# Designing a nanobody against the regulatory protein ArsR

Target, regulatory protein ArsR from Fluviicola: MRAIKPNNYTIEDFQVTIIGEAICHPARKRIVQLLKSNKNLTNTKLSKILNLSKPAITGHLLKLSEANIVDYKYTTHEFKIKLNTNGFNKMEQFIHEIKS

Starting nanobody, numbered sequentially along the chain: QVQLQESGGGLVQAGGSLRLSCAASGTISYIVAMGWYRQAPGKERELVAGISSNGRTFYADSVKSRFTISRDNAKNTVYLQMNSLKPEDTAVYYCAAILLLDDGSPYWGQGTQVTVSS

Folding the sequences together gives this model.
Amino acid sequence: MRAIKPNNYTIEDFQVTIIGEAICHPARKRIVQLLKSNKNLTNTKLSKILNLSKPAITGHLLKLSEANIVDYKYTTHEFKIKLNTNGFNKMEQFIHEIKS
Amino acid sequence: QVQLQESGGGLVQAGGSLRLSCAASGTISYIVAMGWYRQAPGKERELVAGISSNGRTFYADSVKSRFTISRDNAKNTVYLQMNSLKPEDTAVYYCAAILLLDDGSPYWGQGTQVTVSS
């Protein structure tokens, strides 16, 4: 979270803009769509699908995770990259307000 | 490559407490989660507790409310506080680090023995 200047921005302003920054890249938008429609995607599969290096995919996933758009689930037997659609709630609320 | 250094195991009486530590070094920028697994003789290694890079924690049902995992980001170290220990908690405890580059395959520490006597 960036420091808030005394008279400029609210916490909600930053919550919305961090979501914006997270999807402000074609690869990250595509990763979100792929995660919504496909189970069991891995860093390696995303690397092949998007023709990007594994470190580049990792960087994109970390940015999405920072905005709470991506989560990880792990148990004794599995590791999964999961979409958290609730991560979009503040952006959805903002867009709804503007359109109404 | 990630190296994991575990410490804090030992012998303790039932009802007692121990705190395990695990420090990560090497190529740690890609670690998305760290945690603890345990293996008792004749049993499969099982997940005990974990903490993700965004701070989300998870626990096996058998240790909920008794064990607490925490992280010191400055030291790249995770801790497992184990309270109200029972003889069935006796096992070798392994630190694990989860990297996206390896599609979630864990890096393992060497393990530390925890023995809970009745």
């Amino acid at each position: 979270m960036r420091a808030i200047k005394p008279n400029n921005y609210t916490i909600e302003d930053f919550q919305v803009t961090i979501i914006g920054e997270a999807i402000c890249h074609p690869a990250r938008k595509r990763i979100v769509q792929l995660l919504k429609s496909n189970k069991n995607l891995t860093n390696t599969k995303l690397s092949k699908i998007l023709n990007l290096s594994k470190p580049a995919i990792t960087g994109h996933l970390l940015k999405l995770s920072e905005a709470n758009i991506v989560d990880y689930k792990y148990t004794t037997h599995e590791f999964k990259i999961k979409l958290n659609t609730n991560g979009f709630n503040k952006m959805e609320q903002f867009i709804h307000e503007i359109k109404s | 490559q990630v190296q994991l250094q575990e410490s804090g195991g030992g012998l303790v009486q039932a009802g007692g407490s121990l705190r395990l530590s695990c420090a990560a070094s090497g190529t740690i920028s890609y670690i998305v989660a760290m945690g603890w697994y345990r293996q008792a003789p004749g049993k499969e290694r099982e997940l005990v507790a974990g903490i993700s890079s965004n701070g989300r924690t998870f626990y096996a049902d058998s240790v909920k409310s008794r064990f607490t995992i925490s992280r010191d980001n400055a030291k790249n170290t995770v801790y497992l506080q184990m309270n109200s220990l029972k003889p069935e908690d006796t096992a070798v405890y392994y630190c694990a680090a989860i990297l996206l580059l390896d599609d979630g395959s864990p890096y393992w520490g060497q393990g530390t023995q925890v023995t809970v006597s009745s």

All structures and outcomes here are computed predictions, and none has been confirmed by experiment.

## The binder's CDR loops

The first variant changes Ser29 to Thr and Val32 to Ser in the binder's CDR1. The starting design has no reliable placement on the target, so its residues have no contacts to describe. The modelled interface deteriorates, the placement stays uncertain, and the start remains the working design.

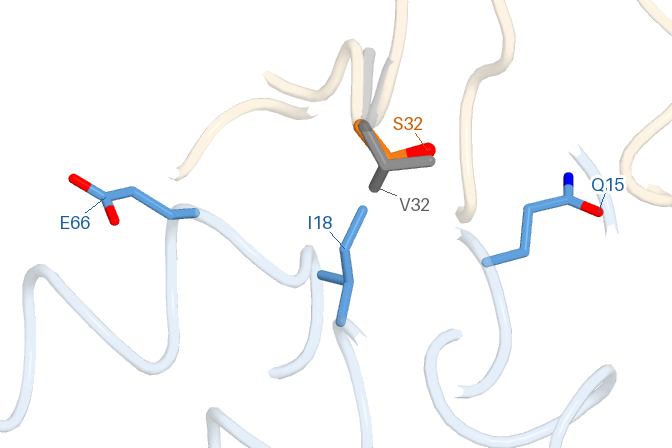
Val32 to Ser near target Gln15, Ile18 and Glu66, with the old binder laid onto the new pose, the old side chain gray, the new one orange and target residues blue. These views use one predicted model apiece and draw its polar contacts as dashes; the description keeps to bonds found in a majority of the models.

Next, Arg56 to Tyr in CDR2 is paired with Leu101 to Val in CDR3. This variant comes out behind in the prediction. It removes a positive charge and shortens a hydrophobic side chain, but without a dependable pose neither can be blamed.

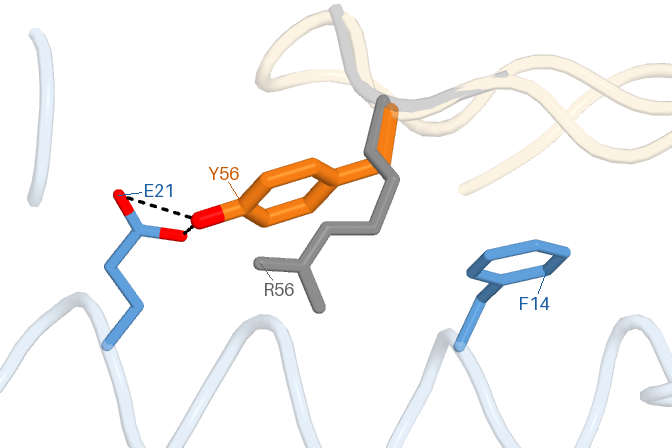
Arg56 to Tyr near target Phe14 and Glu21, with the old binder laid onto the new pose.

Ser29 to Phe adds an aromatic ring to CDR1, while Ile98 to Leu moves a side-chain branch in CDR3. The modelled interface deteriorates, and there are no trustworthy contacts to explain why.

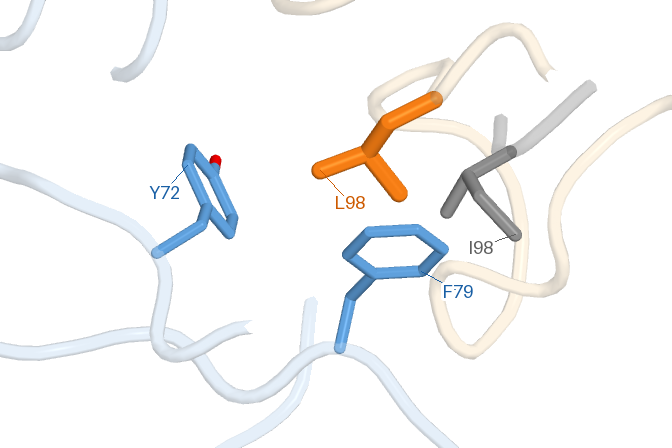
Ile98 to Leu, with target Tyr72 and Phe79.

Tyr30 to Phe and Val32 to Leu make CDR1 more hydrophobic, removing a hydroxyl and adding a carbon. The pair falls behind the start in the prediction, with the binder's position still unresolved.

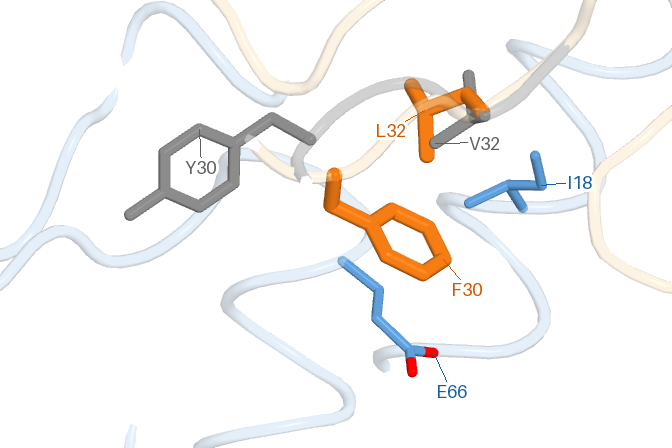
Tyr30 to Phe and Val32 to Leu near target Ile18 and Glu66, with the old binder laid onto the new pose.

In CDR3, Leu100 to Asn introduces a polar amide and Leu101 to Ile reshapes its neighbour. The modelled interface deteriorates here too, and no clear binding site emerges.

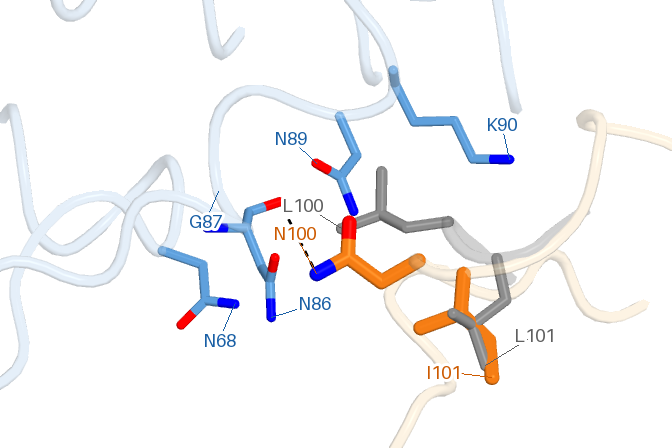
Leu100 to Asn and Leu101 to Ile near target Asn68, Asn86, Asn89 and Lys90, with the old binder laid onto the new pose.

Ile98 to Tyr, on its own, gives CDR3 a ring that can both pack and hydrogen-bond. It comes out behind in the prediction and leaves the pose unsettled, so the working design is still the starting sequence.

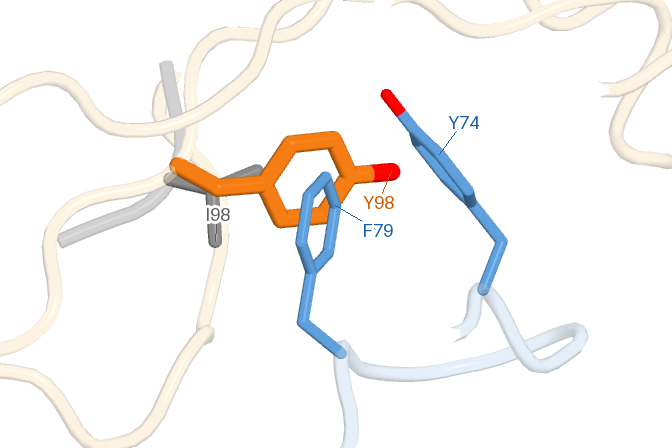
Ile98 to Tyr, with target Tyr74 and Phe79.

Ala33 to Val in CDR1 is then combined with Ile98 to Tyr, neither old residue having a defined partner. The modelled interface improves greatly, and this becomes the working design. The binder now has a credible pose, with its Val33 against target Tyr72 and Tyr74 and its Tyr98 against target Tyr74 and Phe79.

These target rings sit on strands, and valine's extra methyl groups plausibly fill space beside them that alanine leaves empty. Comparison with the previous variant shows that Val33 makes the difference when Tyr98 is present. It does not show whether Val33 would be enough alone.

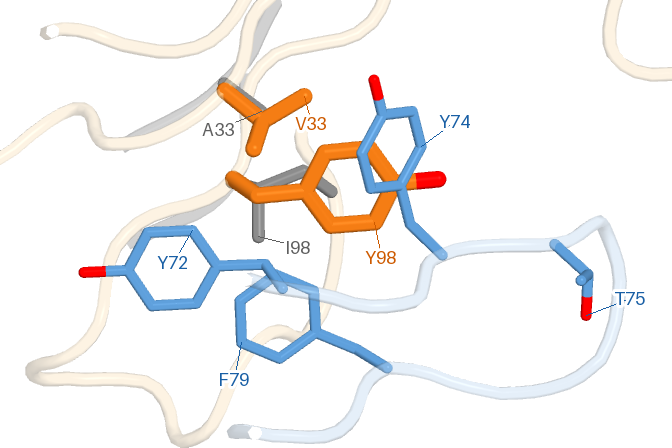
Ala33 to Val and Ile98 to Tyr, with target Tyr72, Tyr74, Thr75 and Phe79.

## Around target Tyr74 and the Lys54 helix

The next variant carries Gly50 to Phe in CDR2 and Leu101 to Gln in CDR3. Binder Gly50 only grazes target Tyr74, while binder Leu101 rests on target Lys54 and Pro55 and hydrogen-bonds to that lysine through its own backbone. The variant comes out far behind in the prediction and is dropped. The pose becomes uncertain again, perhaps because a phenyl ring at position 50 crowds target Tyr74, although the glutamine could also contribute.

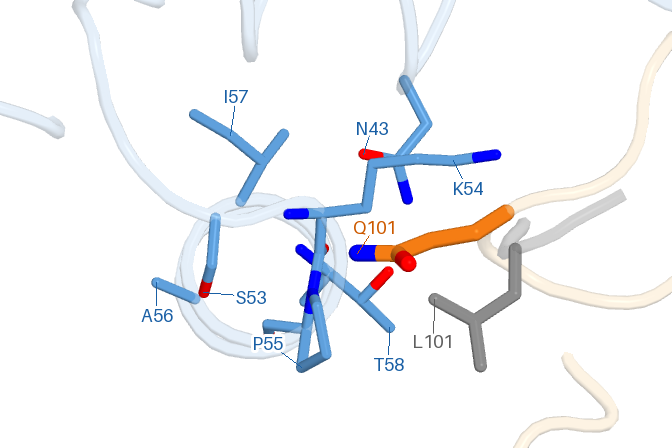
Leu101 to Gln near target Lys54, Pro55 and Thr58, with the variant laid onto the earlier design's pose.

Val33 to Gly removes the binder side chain lying against target Tyr72 and Tyr74. The modelled interface deteriorates sharply and the binder loses its defined placement, so valine stays. Together with the alanine comparison, this suggests that position 33 needs enough hydrophobic bulk to reach the rings. Glycine may also loosen the backbone.

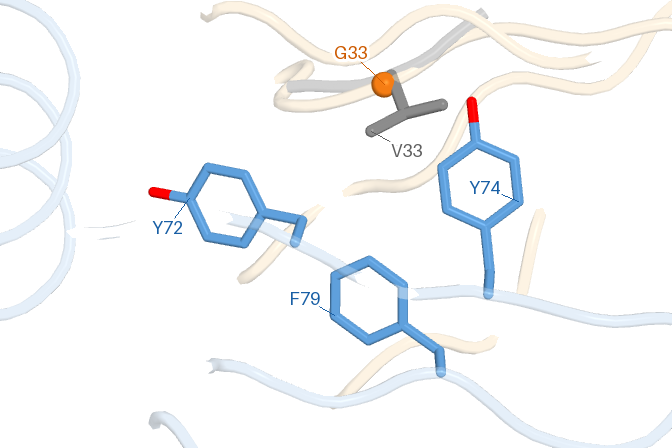
Val33 to Gly, with target Tyr72, Tyr74 and Phe79.

Phe58 to Lys replaces a CDR2 ring that makes only marginal contact with target Tyr74. The variant comes out ahead in the prediction and becomes the working design. Binder Lys58 lies against Tyr74, and the binder's framework Arg45 gains contact with target Thr76. A likely reason is that lysine's flexible hydrocarbon chain can settle along a ring that the rigid phenylalanine hardly reaches.

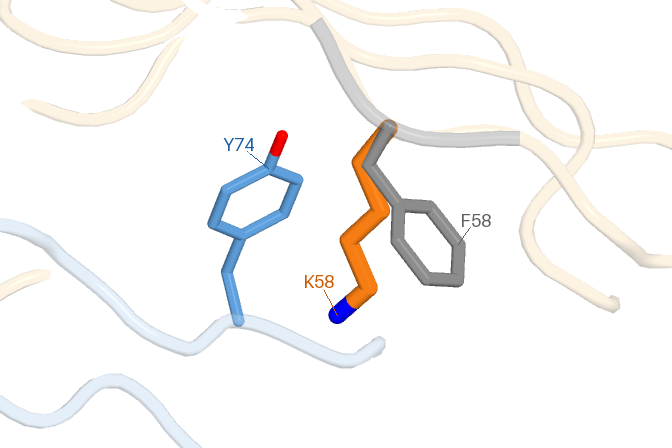
Phe58 to Lys, with target Tyr74.

Leu99 to Asp and Leu101 to Glu put two acids into CDR3. Binder Leu99 has no consistent target partner, whereas Leu101 sits on target Lys54 and Pro55. The modelled interface improves, and both substitutions are carried forward.

Glu101 keeps the leucine's packing and backbone hydrogen bond and adds a hydrogen bond to target Thr58, while Asp99 still has no regular partner. Elsewhere, binder Tyr30 meets target Leu62 and binder Tyr37 bonds to the backbone of target Thr75, though binder Asn54 loses its packing against target Ser65. Glutamate probably suits this helix because it offers both a nonpolar stem and a polar tip, but its effect cannot be separated from that of Asp99.

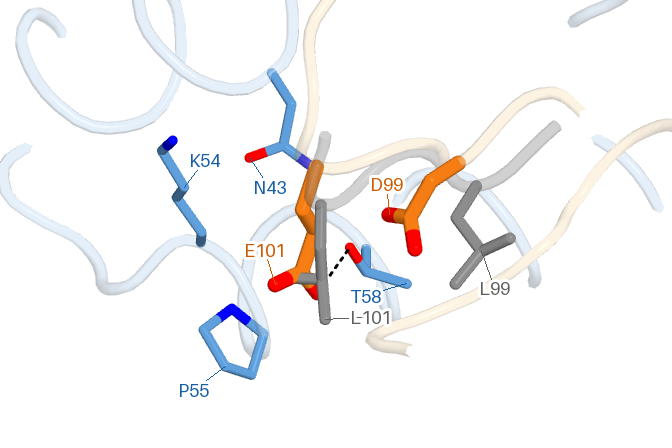
Leu101 to Glu and Leu99 to Asp, with target Asn43, Lys54, Pro55 and Thr58.

## The target's aromatic strands and their edges

Val33 to Ile and Asn54 to Tyr enlarge two binder residues. Val33 touches target Tyr72 and Tyr74, and Asn54, in CDR2, hydrogen-bonds to both the backbone and side chain of target Ser65. The variant comes out about level in the prediction, so the working design is unchanged.

Ile33 retains only the Tyr74 contact, and Tyr54 exchanges the hydrogen bonds for packing against target Ser65 and Tyr72. Binder Leu100 trades target Ile81 for Tyr72, and binder Pro106 settles against target Thr76. The gains and losses may simply cancel.

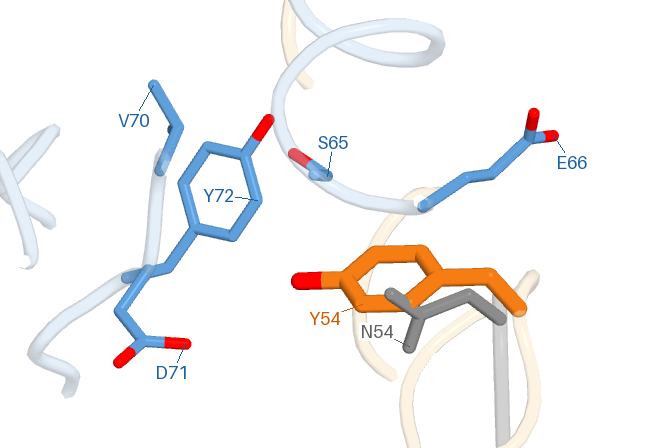
Asn54 to Tyr, with target Ser65, Glu66, Val70, Asp71 and Tyr72.

Tyr98 to Trp alters the binder residue that lies against target Tyr74 and Phe79 and, in the working design, hydrogen-bonds to the backbone of target Thr75. The modelled interface deteriorates, and tyrosine is kept. Tryptophan reaches both rings but lacks the hydrogen bond. Binder Tyr37 also loses its bond and packing with Thr75, and binder Arg45 parts from target Thr76. Tyrosine's hydroxyl and smaller ring probably let this target loop sit close to the framework.

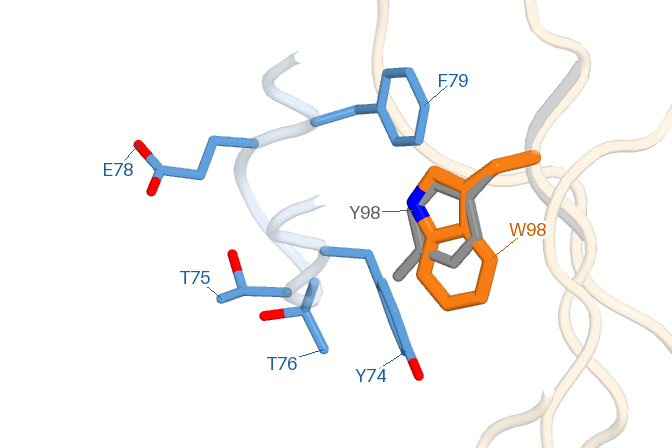
Tyr98 to Trp, with target Tyr74, Thr75, Thr76, Glu78 and Phe79.

Gly50 to Arg and Lys58 to Glu change two CDR2 residues beside target Tyr74, which the glycine brushes and the lysine lies against. The prediction puts this variant far behind the working design. Arg50 reaches Tyr74, but Glu58 holds no lasting contact. Binder Val33 loses target Tyr72, which binder Leu100 picks up, and binder Tyr37 loses its hold on target Thr75. Bulk at position 50 may push the surfaces out of register, as suspected for phenylalanine, but losing the lysine could matter as much.

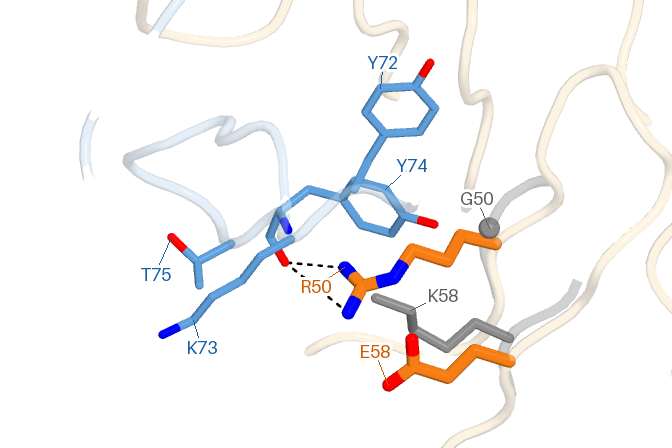
Lys58 to Glu and Gly50 to Arg, with target Tyr72, Lys73, Tyr74 and Thr75.

## The polar patch from target Ser65 to Asp71

Arg56 to Lys comes together with Tyr98 to Lys. Binder Arg56 hydrogen-bonds to target Asn68 and the Ser65 backbone, and it lies against target Asp71 in a salt bridge. Binder Tyr98 engages target Tyr74, Thr75 and Phe79. The modelled interface deteriorates greatly, and neither lysine is kept.

Lys56 preserves everything but the Ser65 bond, while Lys98 keeps only Phe79. Binder Val33 and Tyr37 take over from Val32 against that ring, and binder Pro106 meets target His77. Binder Arg45 and Leu100 lose target Thr76 and Leu61, respectively. The missing tyrosine looks like the larger disruption, although this pair cannot establish that.

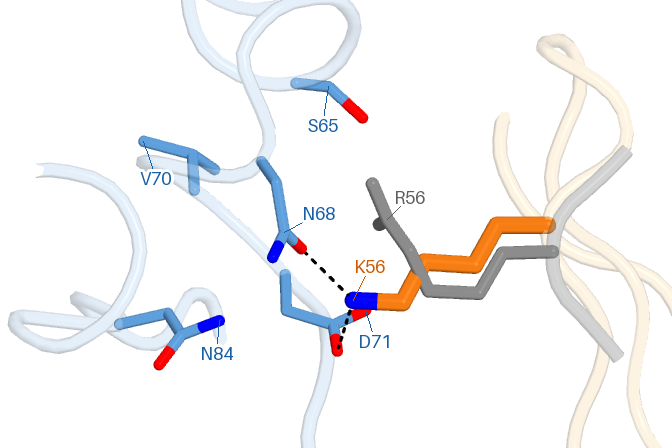
Arg56 to Lys, with target Ser65, Asn68, Val70, Asp71 and Asn84.

Asn54 to Gln lengthens the binder amide that bonds to target Ser65, and Pro106 to Thr replaces a CDR3 proline that skims target Thr75 and Thr76. The pair comes out far behind in the prediction and is set aside.

Gln54 bonds to the backbone of target Leu62 instead, and Thr106 touches target Glu78 and Phe79, bonding to the latter's backbone. Binder Val33 and Tyr37 again replace Val32 at Phe79, and binder Lys58 forms a salt bridge with target Asp71. Meanwhile, binder Arg56 loses its bond to target Asn68 and binder Arg45 leaves target Thr76. The new contacts probably reflect a shifted, poorer fit, which either the longer amide or the loss of proline's rigidity could cause.

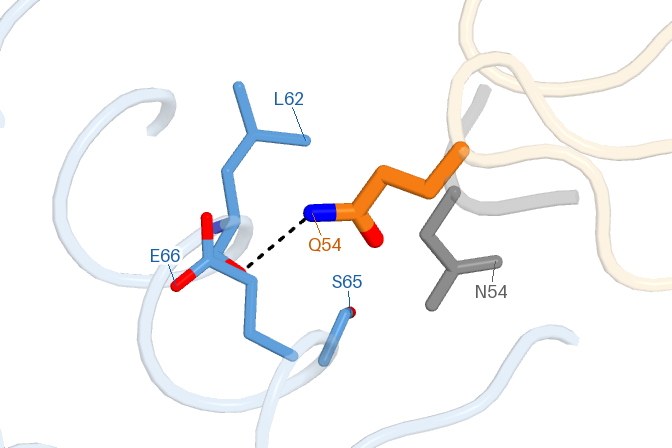
Asn54 to Gln, with target Leu62, Ser65 and Glu66.

Arg56 to Thr shortens the binder side chain spanning target Ser65, Asn68 and Asp71, while Pro106 to Asp places an acid near target Thr75 and Thr76. The modelled interface deteriorates severely, and the working design stands. No reliable pose remains to inspect. Threonine cannot form the salt bridge and is probably too short for arginine's other bonds, but replacing the proline may also be costly.

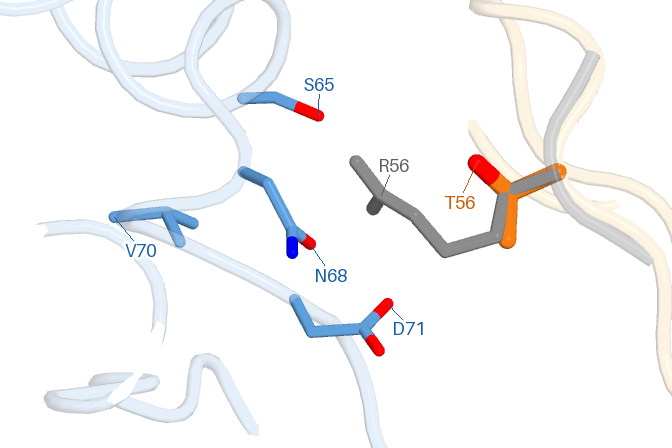
Arg56 to Thr near target Ser65, Asn68, Val70 and Asp71, with the variant laid onto the earlier design's pose.

## The whole interface

The best design overall carries Ala33 to Val, Phe58 to Lys, Ile98 to Tyr, Leu99 to Asp and Leu101 to Glu. It comes out far ahead of the start in the prediction, with a confidently modelled interface.

Final sequence: QVQLQESGGGLVQAGGSLRLSCAASGTISYIVVMGWYRQAPGKERELVAGISSNGRTKYADSVKSRFTISRDNAKNTVYLQMNSLKPEDTAVYYCAAYDLEDDGSPYWGQGTQVTVSS

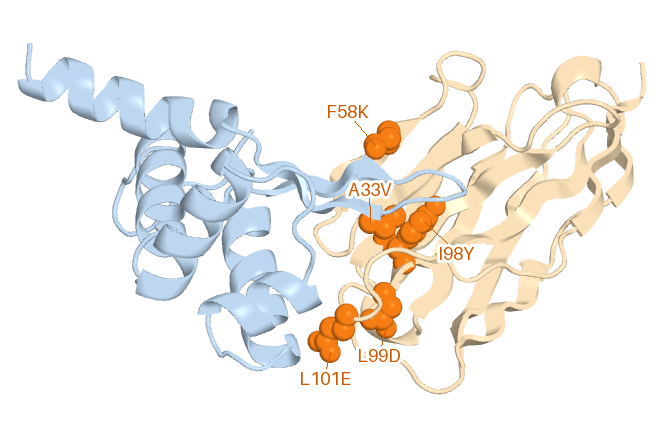
The final complex, with the target pale blue, the binder pale orange and the side chains that differ from the start as orange spheres.

The predictions favor a binder that fits closely around target Tyr72, Tyr74 and Phe79. That calls for a branched hydrophobic residue such as valine at binder position 33, tyrosine at 98 to combine ring packing with a bond to the target Thr75 backbone, and lysine over phenylalanine at 58. The binder's framework completes this surface, with Leu47 on target Tyr74 and Tyr37, Arg45 and Trp108 around target Thr76.

Around that core, the favored design uses binder Asn54 and Arg56 to bond with the polar patch formed by target Ser65, Asn68 and Asp71. Binder Tyr30 and Leu100 supply nonpolar packing along the helix bearing target Thr58, where Glu101, introduced alongside Asp99, both packs and hydrogen-bonds. Binder Asp103 adds hydrogen bonds to target Asn43 and Thr44.

The predictions argue most directly against glycine or alanine at binder position 33 and tryptophan at 98. On the weaker evidence of paired substitutions, they also disfavor bulky residues at 50, glutamine at 54, glutamate at 58, lysine at 98, and replacing Arg56 or Pro106.